# Tuning an antibody against an XRE-family transcriptional regulator

The target was a transcriptional regulator with an XRE-family HTH domain, from Micrococcaceae.

Target sequence: MINETAQRVAKAIKKREGATVYGVAKETGIPRTTLIRKLAGGTDFTVYELARIAIALDVDPNSLLPKEFKTEHRSAA

Starting antibody Fv, with each chain numbered sequentially: VH: EVKLVESGGGLVQPGGSLRLACATSGFTFSDFAMSWVRQPPGKALEWLGFIRDEDNGGTTEYSASVKGRFTISRDNSQSSLYLQMNTLRAEDSATYYCARDAAVLGNIFDYWGQGTLVTVSA VL: DIVMTQSPSSLAVSAGEKVTMNCKSSQSVFDSKEQADFLAWYQQKPGQSPKLLIYWANLRHSGVPDRFTGSGSGTDFALTISSVQAEDLAVYYCKQSLRGSTFGGGTKLEIK

Predicted starting complex, target first:
């Protein structure tokens, strides 16, 4: 699986005027080095990290999730 | 897998023109800035310019060495980056690389193509 | 424009030795908004494209061995390889990205 969440978080930061990685780390409480490493494609963001990032950037949390989370749930047959 | 492949290099006479392409895959191309970098044989890397992602207007910036002669463009529907080179000179002979430009991390070039050779010679 | 000066231009060492190469910028490359030095190091092995090693002066890119360490701030930066291996034969370039991008002239590392 490609690092889609990192790409979506990076896009959200660049889209918001005045937003910086430093500022997001301060507002979310995510350690700055952790945020940078994950944005650079290290490890995936946790669900709680994405929620805090979405609040900090004033975006819909669903916009940060990979496409697999956006597929409708199927009932078991 | 992120992949960048340059093409369009070759032999061209001084004063001529050449158009390079960089085909990309494995990422959402429209979300990224892209840079061109060249390297004359046996010499240092030289950044030429970049083009911003779509959300930041797709605007360009150039190094002084090529401003006015080279034009960077992108086609987001084809996930492709272009370099139009006009008024070519012998000193433009180099391997030309495209690179993905991680602007959010301070414009680091985290993925590079294999390069395409341009030779400007009479 | 910010000028990047690397030293030495070349050096040769035996495998297992420690090496340090330097990069100096003509003006500060510190970004006050990100609170970071916009200084990166790239490795280019013979016949290959460059690869990112270090960014923001001292952060290792994913997959870069621990023997590579970036240091410095402001205008004076260094790349240290704690125990050089045969595969480290390359030219190393520093780059500032505070104002456009500018590469240094490179440091060629050879293994005796």
């Amino acid at each position: 699986m490609i690092n889609e969440t990192a790409q979506r978080v990076a896009k959200a930061i660049k889209k918001r005027e005045g937003a910086t990685v430093y500022g997001v780390a301060k507002e979310t409480g995510i350690p700055r080095t952790t945020l940078i490493r994950k944005l650079a494609g290290g490890t995936d963001f946790t669900v709680y990290e994405l929620a805090r990032i979405a609040i900090a950037l004033d975006v819909d949390p669903n916009s940060l999730l990979p496409k697999e989370f956006k597929t409708e749930h199927r009932s078991a047959a | 897998e992120v992949k960048l492949v340059e093409s369009g290099g070759g032999l061209v006479q001084p004063g001529g023109s050449l158009r390079l392409a960089c085909a990309t895959s494995g990422f959402t191309f429209s979300d990224f800035a892209m840079s061109w970098v060249r390297q004359p044989p046996g010499k240092a890397l030289e950044w030429l310019g970049f083009i911003r992602d779509e959300d930041n207007g797709g605007t360009t910036e150039y190094s002084a060495s090529v401003k006015g002669r080279f034009t960077i463009s992108r086609d987001n529907s084809q996930s492709s980056l272009y370099l139009q080179m006009n008024t070519l000179r012998a000193e433009d002979s180099a391997t030309y690389y495209c690179a993905r430009d991680a602007a959010v991390l301070g414009n680091i070039f985290d993925y590079w193509g294999q390069g395409t050779l341009v030779t400007v010679s009479a | 424009d910010i000028v990047m000066t690397q030293s030495p231009s070349s050096l040769a060492v035996s495998a297992g030795e420690k090496v340090t190469m330097n990069c100096k910028s003509s003006q500060s490359v510190f970004d006050s908004k990100e609170q970071a030095d916009f200084l990166a190091w790239y490795q280019q092995k013979p016949g290959q494209s460059p690869k990112l090693l270090i960014y923001w002066a001292n952060l290792r890119h994913s997959g870069v061995p621990d023997r590579f360490t970036g240091s410095g701030s402001g205008t004076d930066f260094a790349l240290t390889i704690s125990s050089v291996q045969a595969e480290d034969l390359a030219v190393y370039y520093c780059k500032q990205s505070l104002r456009g991008s500018t590469f240094g002239g490179g440091t060629k590392l050879e293994i005796k």

All structures and binding effects described here were computed, and none was measured.

## 1. Light K33G

Light K33G left predicted binding essentially unchanged. The lysine in CDR-L1 had only grazed target T20 and Y22, and glycine did the same, suggesting that the long side chain added little. The starting design remained the current lead.

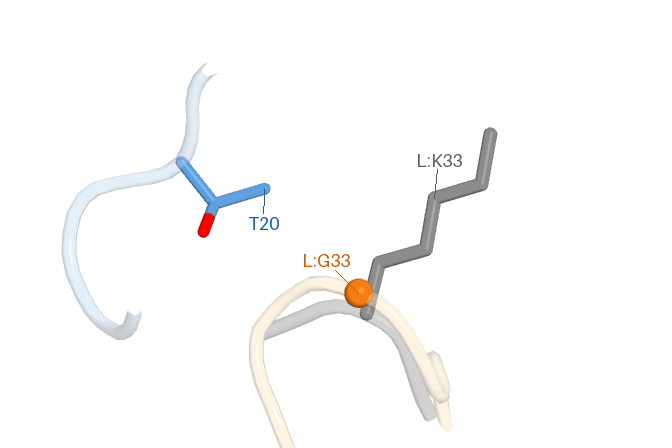
Light K33G near target T20, with the old side chain in gray, the new one in orange and target residues in blue. Here and below, any dashes link polar atoms that lie close in one sampled model; a bond that most other predictions lack is treated as absent in the text.

## 2. Heavy F32Y

The candidate with heavy F32Y ranked level with the current lead and was not kept. Either ring at this CDR-H1 position rested against target Q7, and the added hydroxyl found no hydrogen-bond partner on the target.

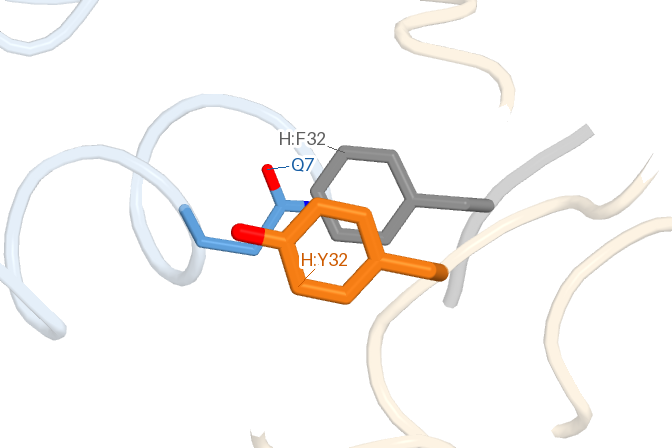
Heavy F32Y beside target Q7.

## 3. Light S101H

With light S101H, predicted binding was improved, and this candidate became the current lead. Neither serine nor histidine at this CDR-L3 position made steady contact with the target. Elsewhere, heavy D31 gained a backbone hydrogen bond to target K14, while heavy V104 stopped packing against that lysine. The effect may have been indirect, as the contacts offered no clear explanation.

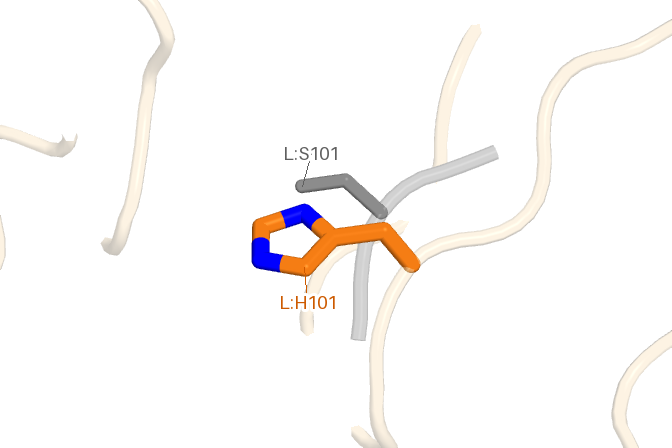
Light S101H, with no target residue near enough to draw.

## 4. Heavy M34L and V104A, light K33R and A36S

Combining heavy M34L and V104A with light K33R and A36S reduced predicted binding, so none was kept. In CDR-H3, heavy V104 had lain against target A10 and I13, but the shorter alanine reached only A10. Heavy D31 also lost its backbone hydrogen bond to target K14, although heavy A103 now leaned on that lysine. Heavy position 34 stayed clear of the target.

The light chain gained contacts: its R33 lay against target G18 and T20 and hydrogen-bonded to the G18 backbone, and its S36 hydrogen-bonded to target R32. Lost hydrophobic packing may have outweighed these exposed polar gains, but no mutation was tested separately.

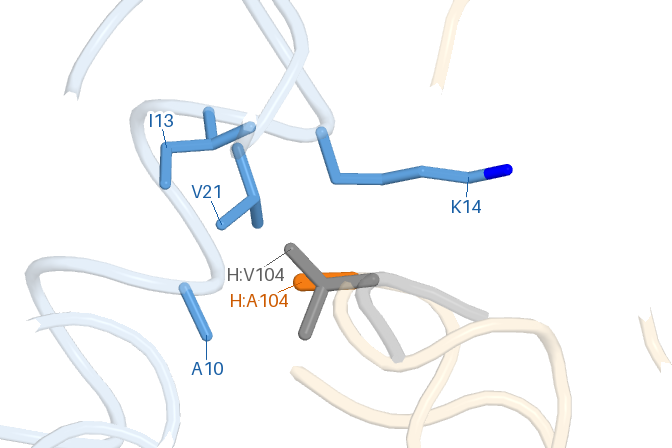
Heavy V104A among target A10, I13, K14 and V21.

## 5. Heavy G26Y

Heavy G26Y ranked neither higher nor lower and was set aside. The CDR-H1 glycine had no steady target contact, and tyrosine merely brushed target I2, probably burying too little surface to matter.

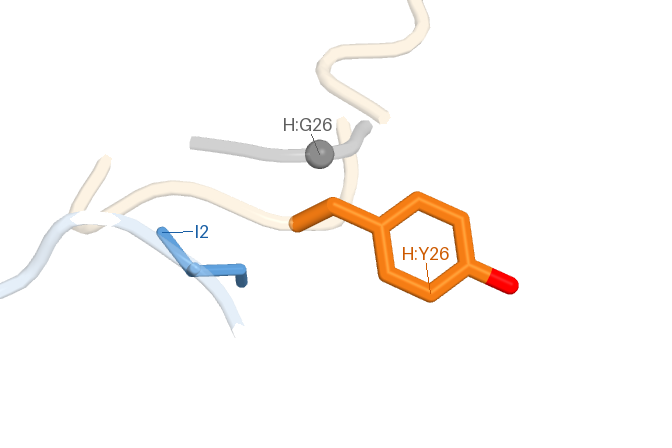
Heavy G26Y near target I2.

## 6. Heavy F27W

Predicted binding was about the same with heavy F27W, so the current lead stood. The larger CDR-H1 ring just reached target Q7, which phenylalanine had not steadily contacted. Heavy D55 also settled against target K15, with no evident benefit.

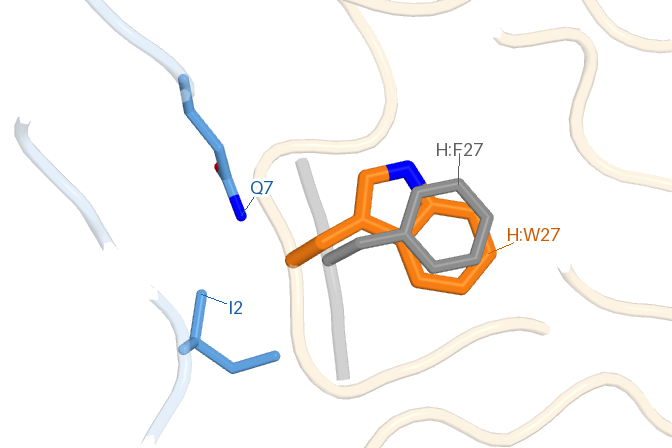
Heavy F27W with target I2 and Q7.

## 7. Heavy A103Y

Heavy A103Y was computed to be favorable and entered the current lead. This CDR-H3 alanine had only skimmed target K14, whereas tyrosine packed against it. Lysine carries a long hydrocarbon stem below its charge, and covering that stem plausibly helped. Heavy D53 also closed in on target K14, and heavy V104 added contacts with target V21 and L39, while heavy D31 lost its backbone hydrogen bond to K14.

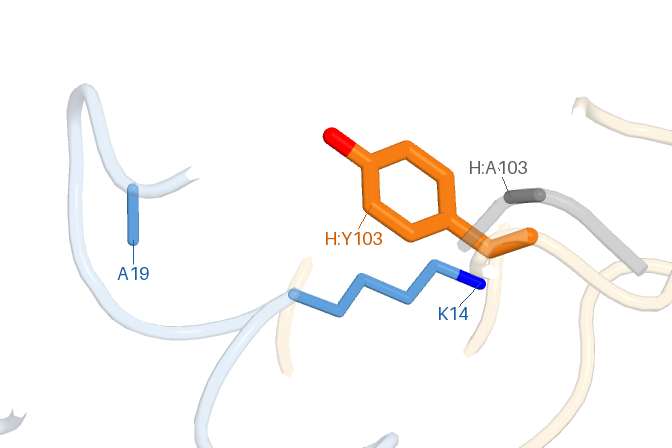
Heavy A103Y beside target K14 and A19.

## 8. Heavy D55W and V104W, light Y55I

Heavy D55W, heavy V104W and light Y55I together made predicted binding much weaker, and all were dropped. In CDR-H2, tryptophan lay against target K11 and K15 but could not replace the salt bridge from heavy D55 to K11. Heavy V104 had nestled among target A10, I13, V21 and L39, while tryptophan met only A10 and K14, perhaps being too bulky for the hollow.

In the light framework, isoleucine gave up the tyrosine's contact with target I36 and only grazed A40. Heavy L105 gained packing with target L39, but each mutation had removed an interaction, so the blame could not be assigned to just one.

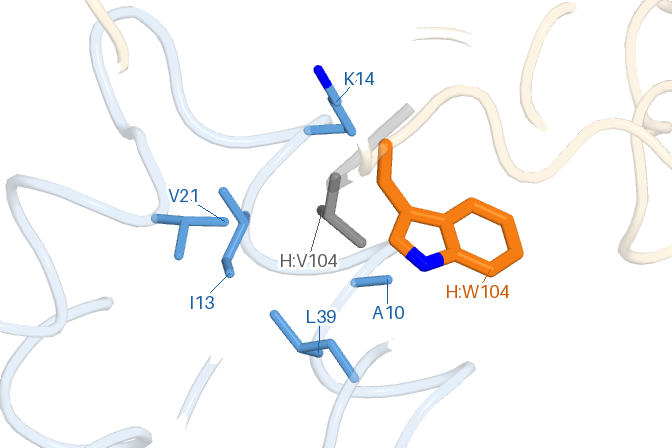
Heavy V104W among target A10, I13, K14, V21 and L39.

## 9. Heavy F32Y, D101M, A102H and Y103V

The candidate carrying heavy F32Y, D101M, A102H and Y103V ranked higher and became the current lead. Heavy V103 still packed against target K14, so that contact did not require a ring. Heavy H102 edged toward target A10 and L39, where alanine had made no steady contact. Heavy Y32 only brushed target Q7 and K14, and heavy position 101 remained off the target.

Around them, heavy D31 recovered its backbone hydrogen bond to target K14, heavy L105 met target L39, and heavy V104 traded target V21 and L39 for K14. F32Y alone had been neutral earlier, which hinted that the gain came from reshaping CDR-H3.

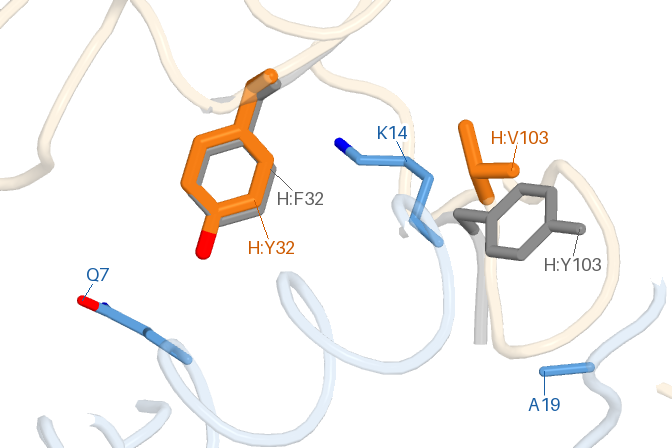
Heavy Y103V and F32Y with target Q7, K14 and A19.

## 10. Heavy N56R and H102Y, light G100L

Predicted binding was stronger with heavy N56R, heavy H102Y and light G100L, and all three were carried forward. Where histidine had hardly reached the target, heavy Y102 lay against A10 and L39 and hydrogen-bonded to the L39 backbone. Tyrosine suits such a site because its ring covers nonpolar surface while its hydroxyl can reach a backbone group.

In CDR-H2, heavy R56 turned a glancing contact with target K14 into packing, despite their like charges. Light position 100 made no steady contact before or after. Either heavy mutation could plausibly have helped, but neither was isolated.

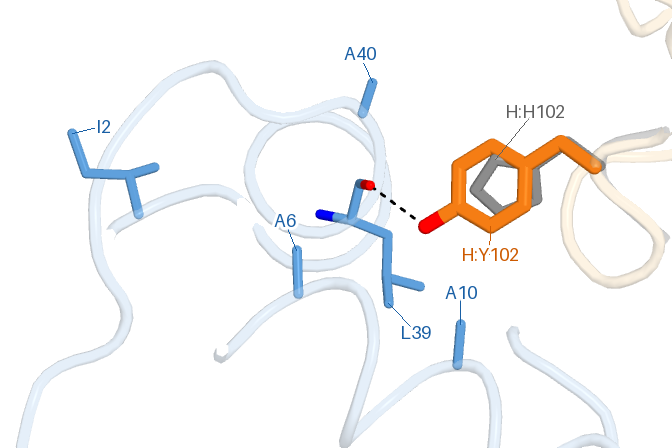
Heavy H102Y among target I2, A6, A10, L39 and A40.

## 11. Heavy F27N

Heavy F27N made no real difference to predicted binding and was not adopted. Neither the aromatic ring nor the small amide engaged the target steadily.

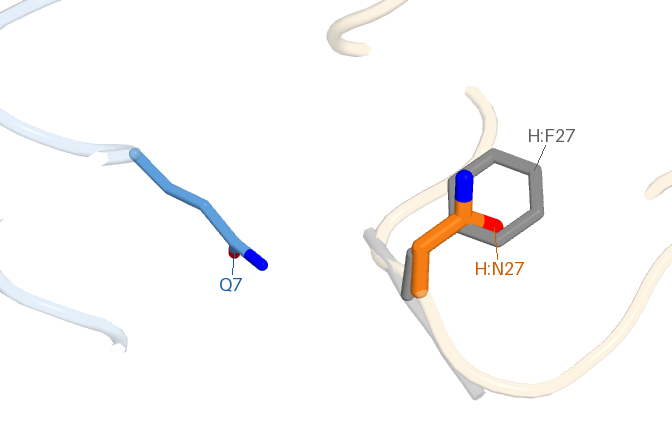
Heavy F27N near target Q7.

## 12. Heavy D31N

Heavy D31N was computed to be neutral, and the current lead kept its aspartate. Asparagine replaced the salt bridge to target K11 with a hydrogen bond, while preserving both the packing there and the backbone hydrogen bond to target K14. A polar group of similar shape apparently sufficed.

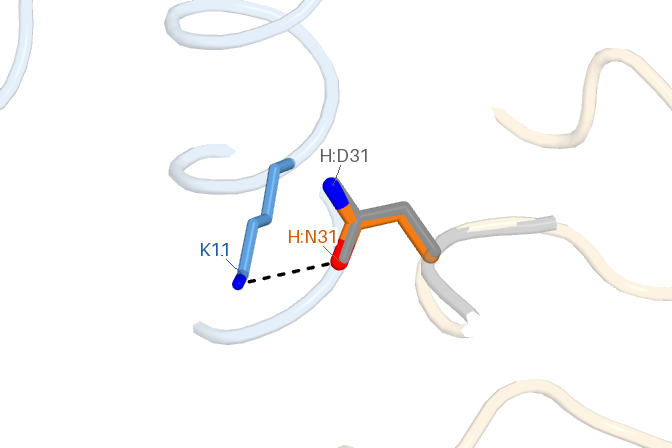
Heavy D31N beside target K11.

## 13. Heavy D53Q and D55Q, light A36N

With heavy D53Q and D55Q plus light A36N, the candidate ranked far lower and was discarded. The CDR-H2 aspartates had formed salt bridges, heavy D53 with target K14 and heavy D55 with target K11. Heavy Q53 scarcely reached K14, while heavy Q55 lay against target K11 and hydrogen-bonded to its backbone but left K15. Heavy R56 also lost its packing with target K14.

Light N36 gained a hydrogen bond to target R32. The likeliest cause of the drop was the loss of negative charge facing the target's lysines, although the mutations were only tested together.

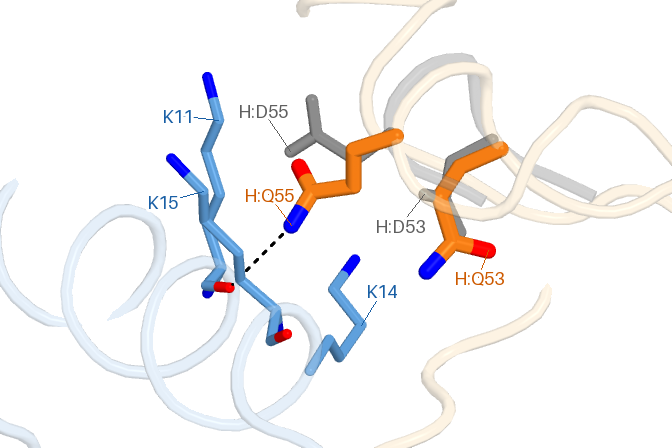
Heavy D55Q and D53Q facing target K11, K14 and K15.

## 14. Light L59Y

Light L59Y left predicted binding where it was and was not retained. Leucine and tyrosine in CDR-L2 both rested on target I36, which seemed to accept either kind of nonpolar surface.

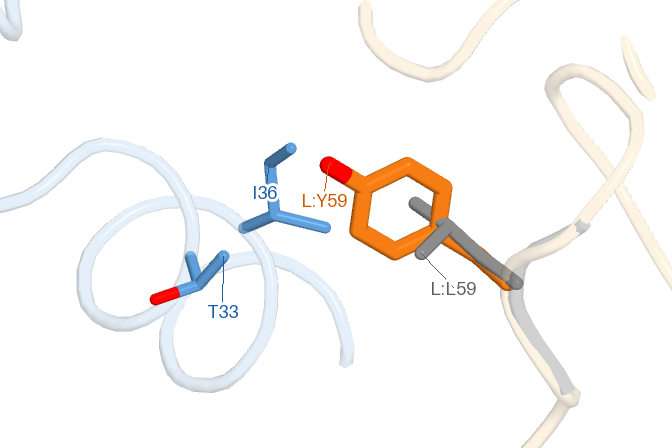
Light L59Y near target T33 and I36.

## 15. Heavy Y32F, Y102Q and V103A

The combination of heavy Y32F, Y102Q and V103A was computed to be unfavorable, so the current lead stayed. Heavy Q102 only grazed target A10, losing the tyrosine's packing and its hydrogen bond to the target L39 backbone. Heavy A103 still met target K14, and heavy F32 brushed K14 but no longer Q7. Packing also disappeared between heavy D53 and target K14, and between heavy L105 and target L39.

Since the two rings at heavy position 32 had ranked alike earlier, the CDR-H3 mutations were the likelier cause, especially the loss of heavy Y102.

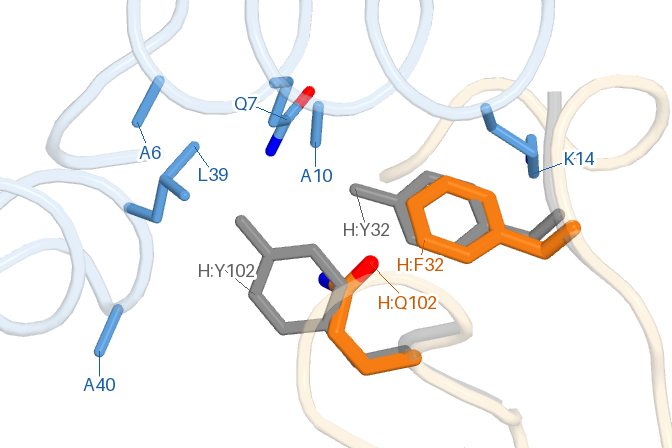
Heavy Y102Q and Y32F with target A6, Q7, A10, K14, L39 and A40.

## 16. Heavy F27Y

Heavy F27Y ranked alongside the current lead and was not kept. Like phenylalanine, tyrosine made no steady target contact, consistent with the neutral results for tryptophan and asparagine here.

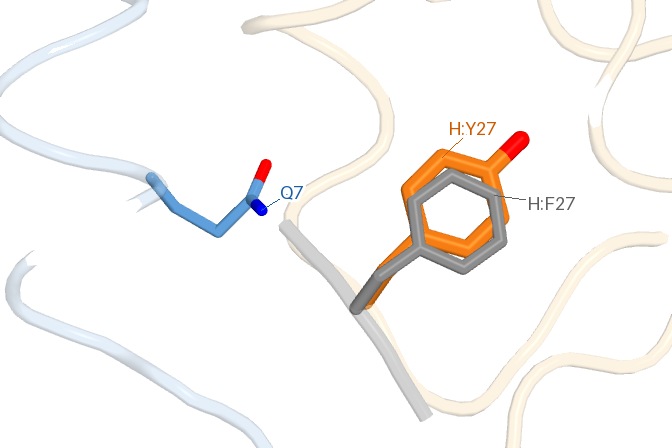
Heavy F27Y near target Q7.

## The best design and what this target wants

Candidate 10 was the best overall and ranked far higher than the start, with a confidently predicted interface. It carried heavy F32Y, N56R, D101M, A102Y and A103V, together with light G100L and S101H.

Final sequence: VH: EVKLVESGGGLVQPGGSLRLACATSGFTFSDYAMSWVRQPPGKALEWLGFIRDEDRGGTTEYSASVKGRFTISRDNSQSSLYLQMNTLRAEDSATYYCARMYVVLGNIFDYWGQGTLVTVSA VL: DIVMTQSPSSLAVSAGEKVTMNCKSSQSVFDSKEQADFLAWYQQKPGQSPKLLIYWANLRHSGVPDRFTGSGSGTDFALTISSVQAEDLAVYYCKQSLRLHTFGGGTKLEIK

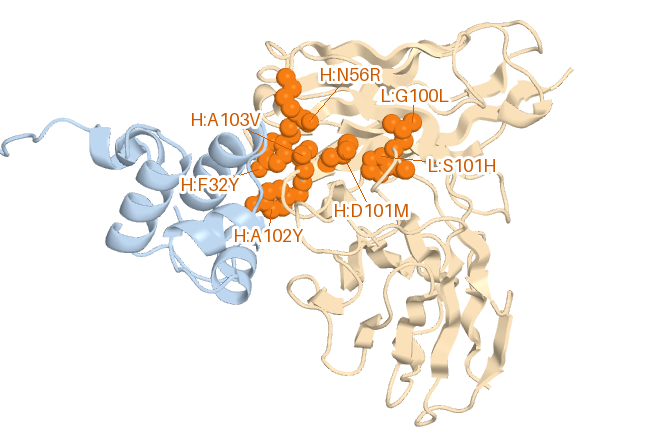
The final complex, with the target in pale blue, the antibody in pale orange and side chains that differ from the start as orange spheres.

The predictions favored a CDR-H3 that fitted the nonpolar patch of target A10, I13, L39 and A40. That meant tyrosine at heavy 102, offering both packing and a bond to the target backbone, a compact valine at heavy 104 and leucine at heavy 105. They also favored covering target K14, with valine or tyrosine at heavy 103 and perhaps arginine at heavy 56. The target's K11 and K14 appeared to want acidic partners at heavy 55 and 53, while heavy 31 accepted a neutral amide.

On the light chain, Y55, W56 and L59 covered target I36, with tyrosine also tolerated at 59. Light E34 and Q35 hydrogen-bonded through their backbones to target R32, and E34 also bonded to the backbone of target V21 and Y22. These two light residues were never varied. Histidine was favored at light 101 despite making no steady contact.

The predictions argued against removing the CDR-H2 aspartates, shrinking or enlarging heavy V104, or replacing heavy Y102 with glutamine or light Y55 with isoleucine, though all of these warnings came from combined mutations. Single changes at heavy 26, 27 and 32 or light 33 brought no predicted gain.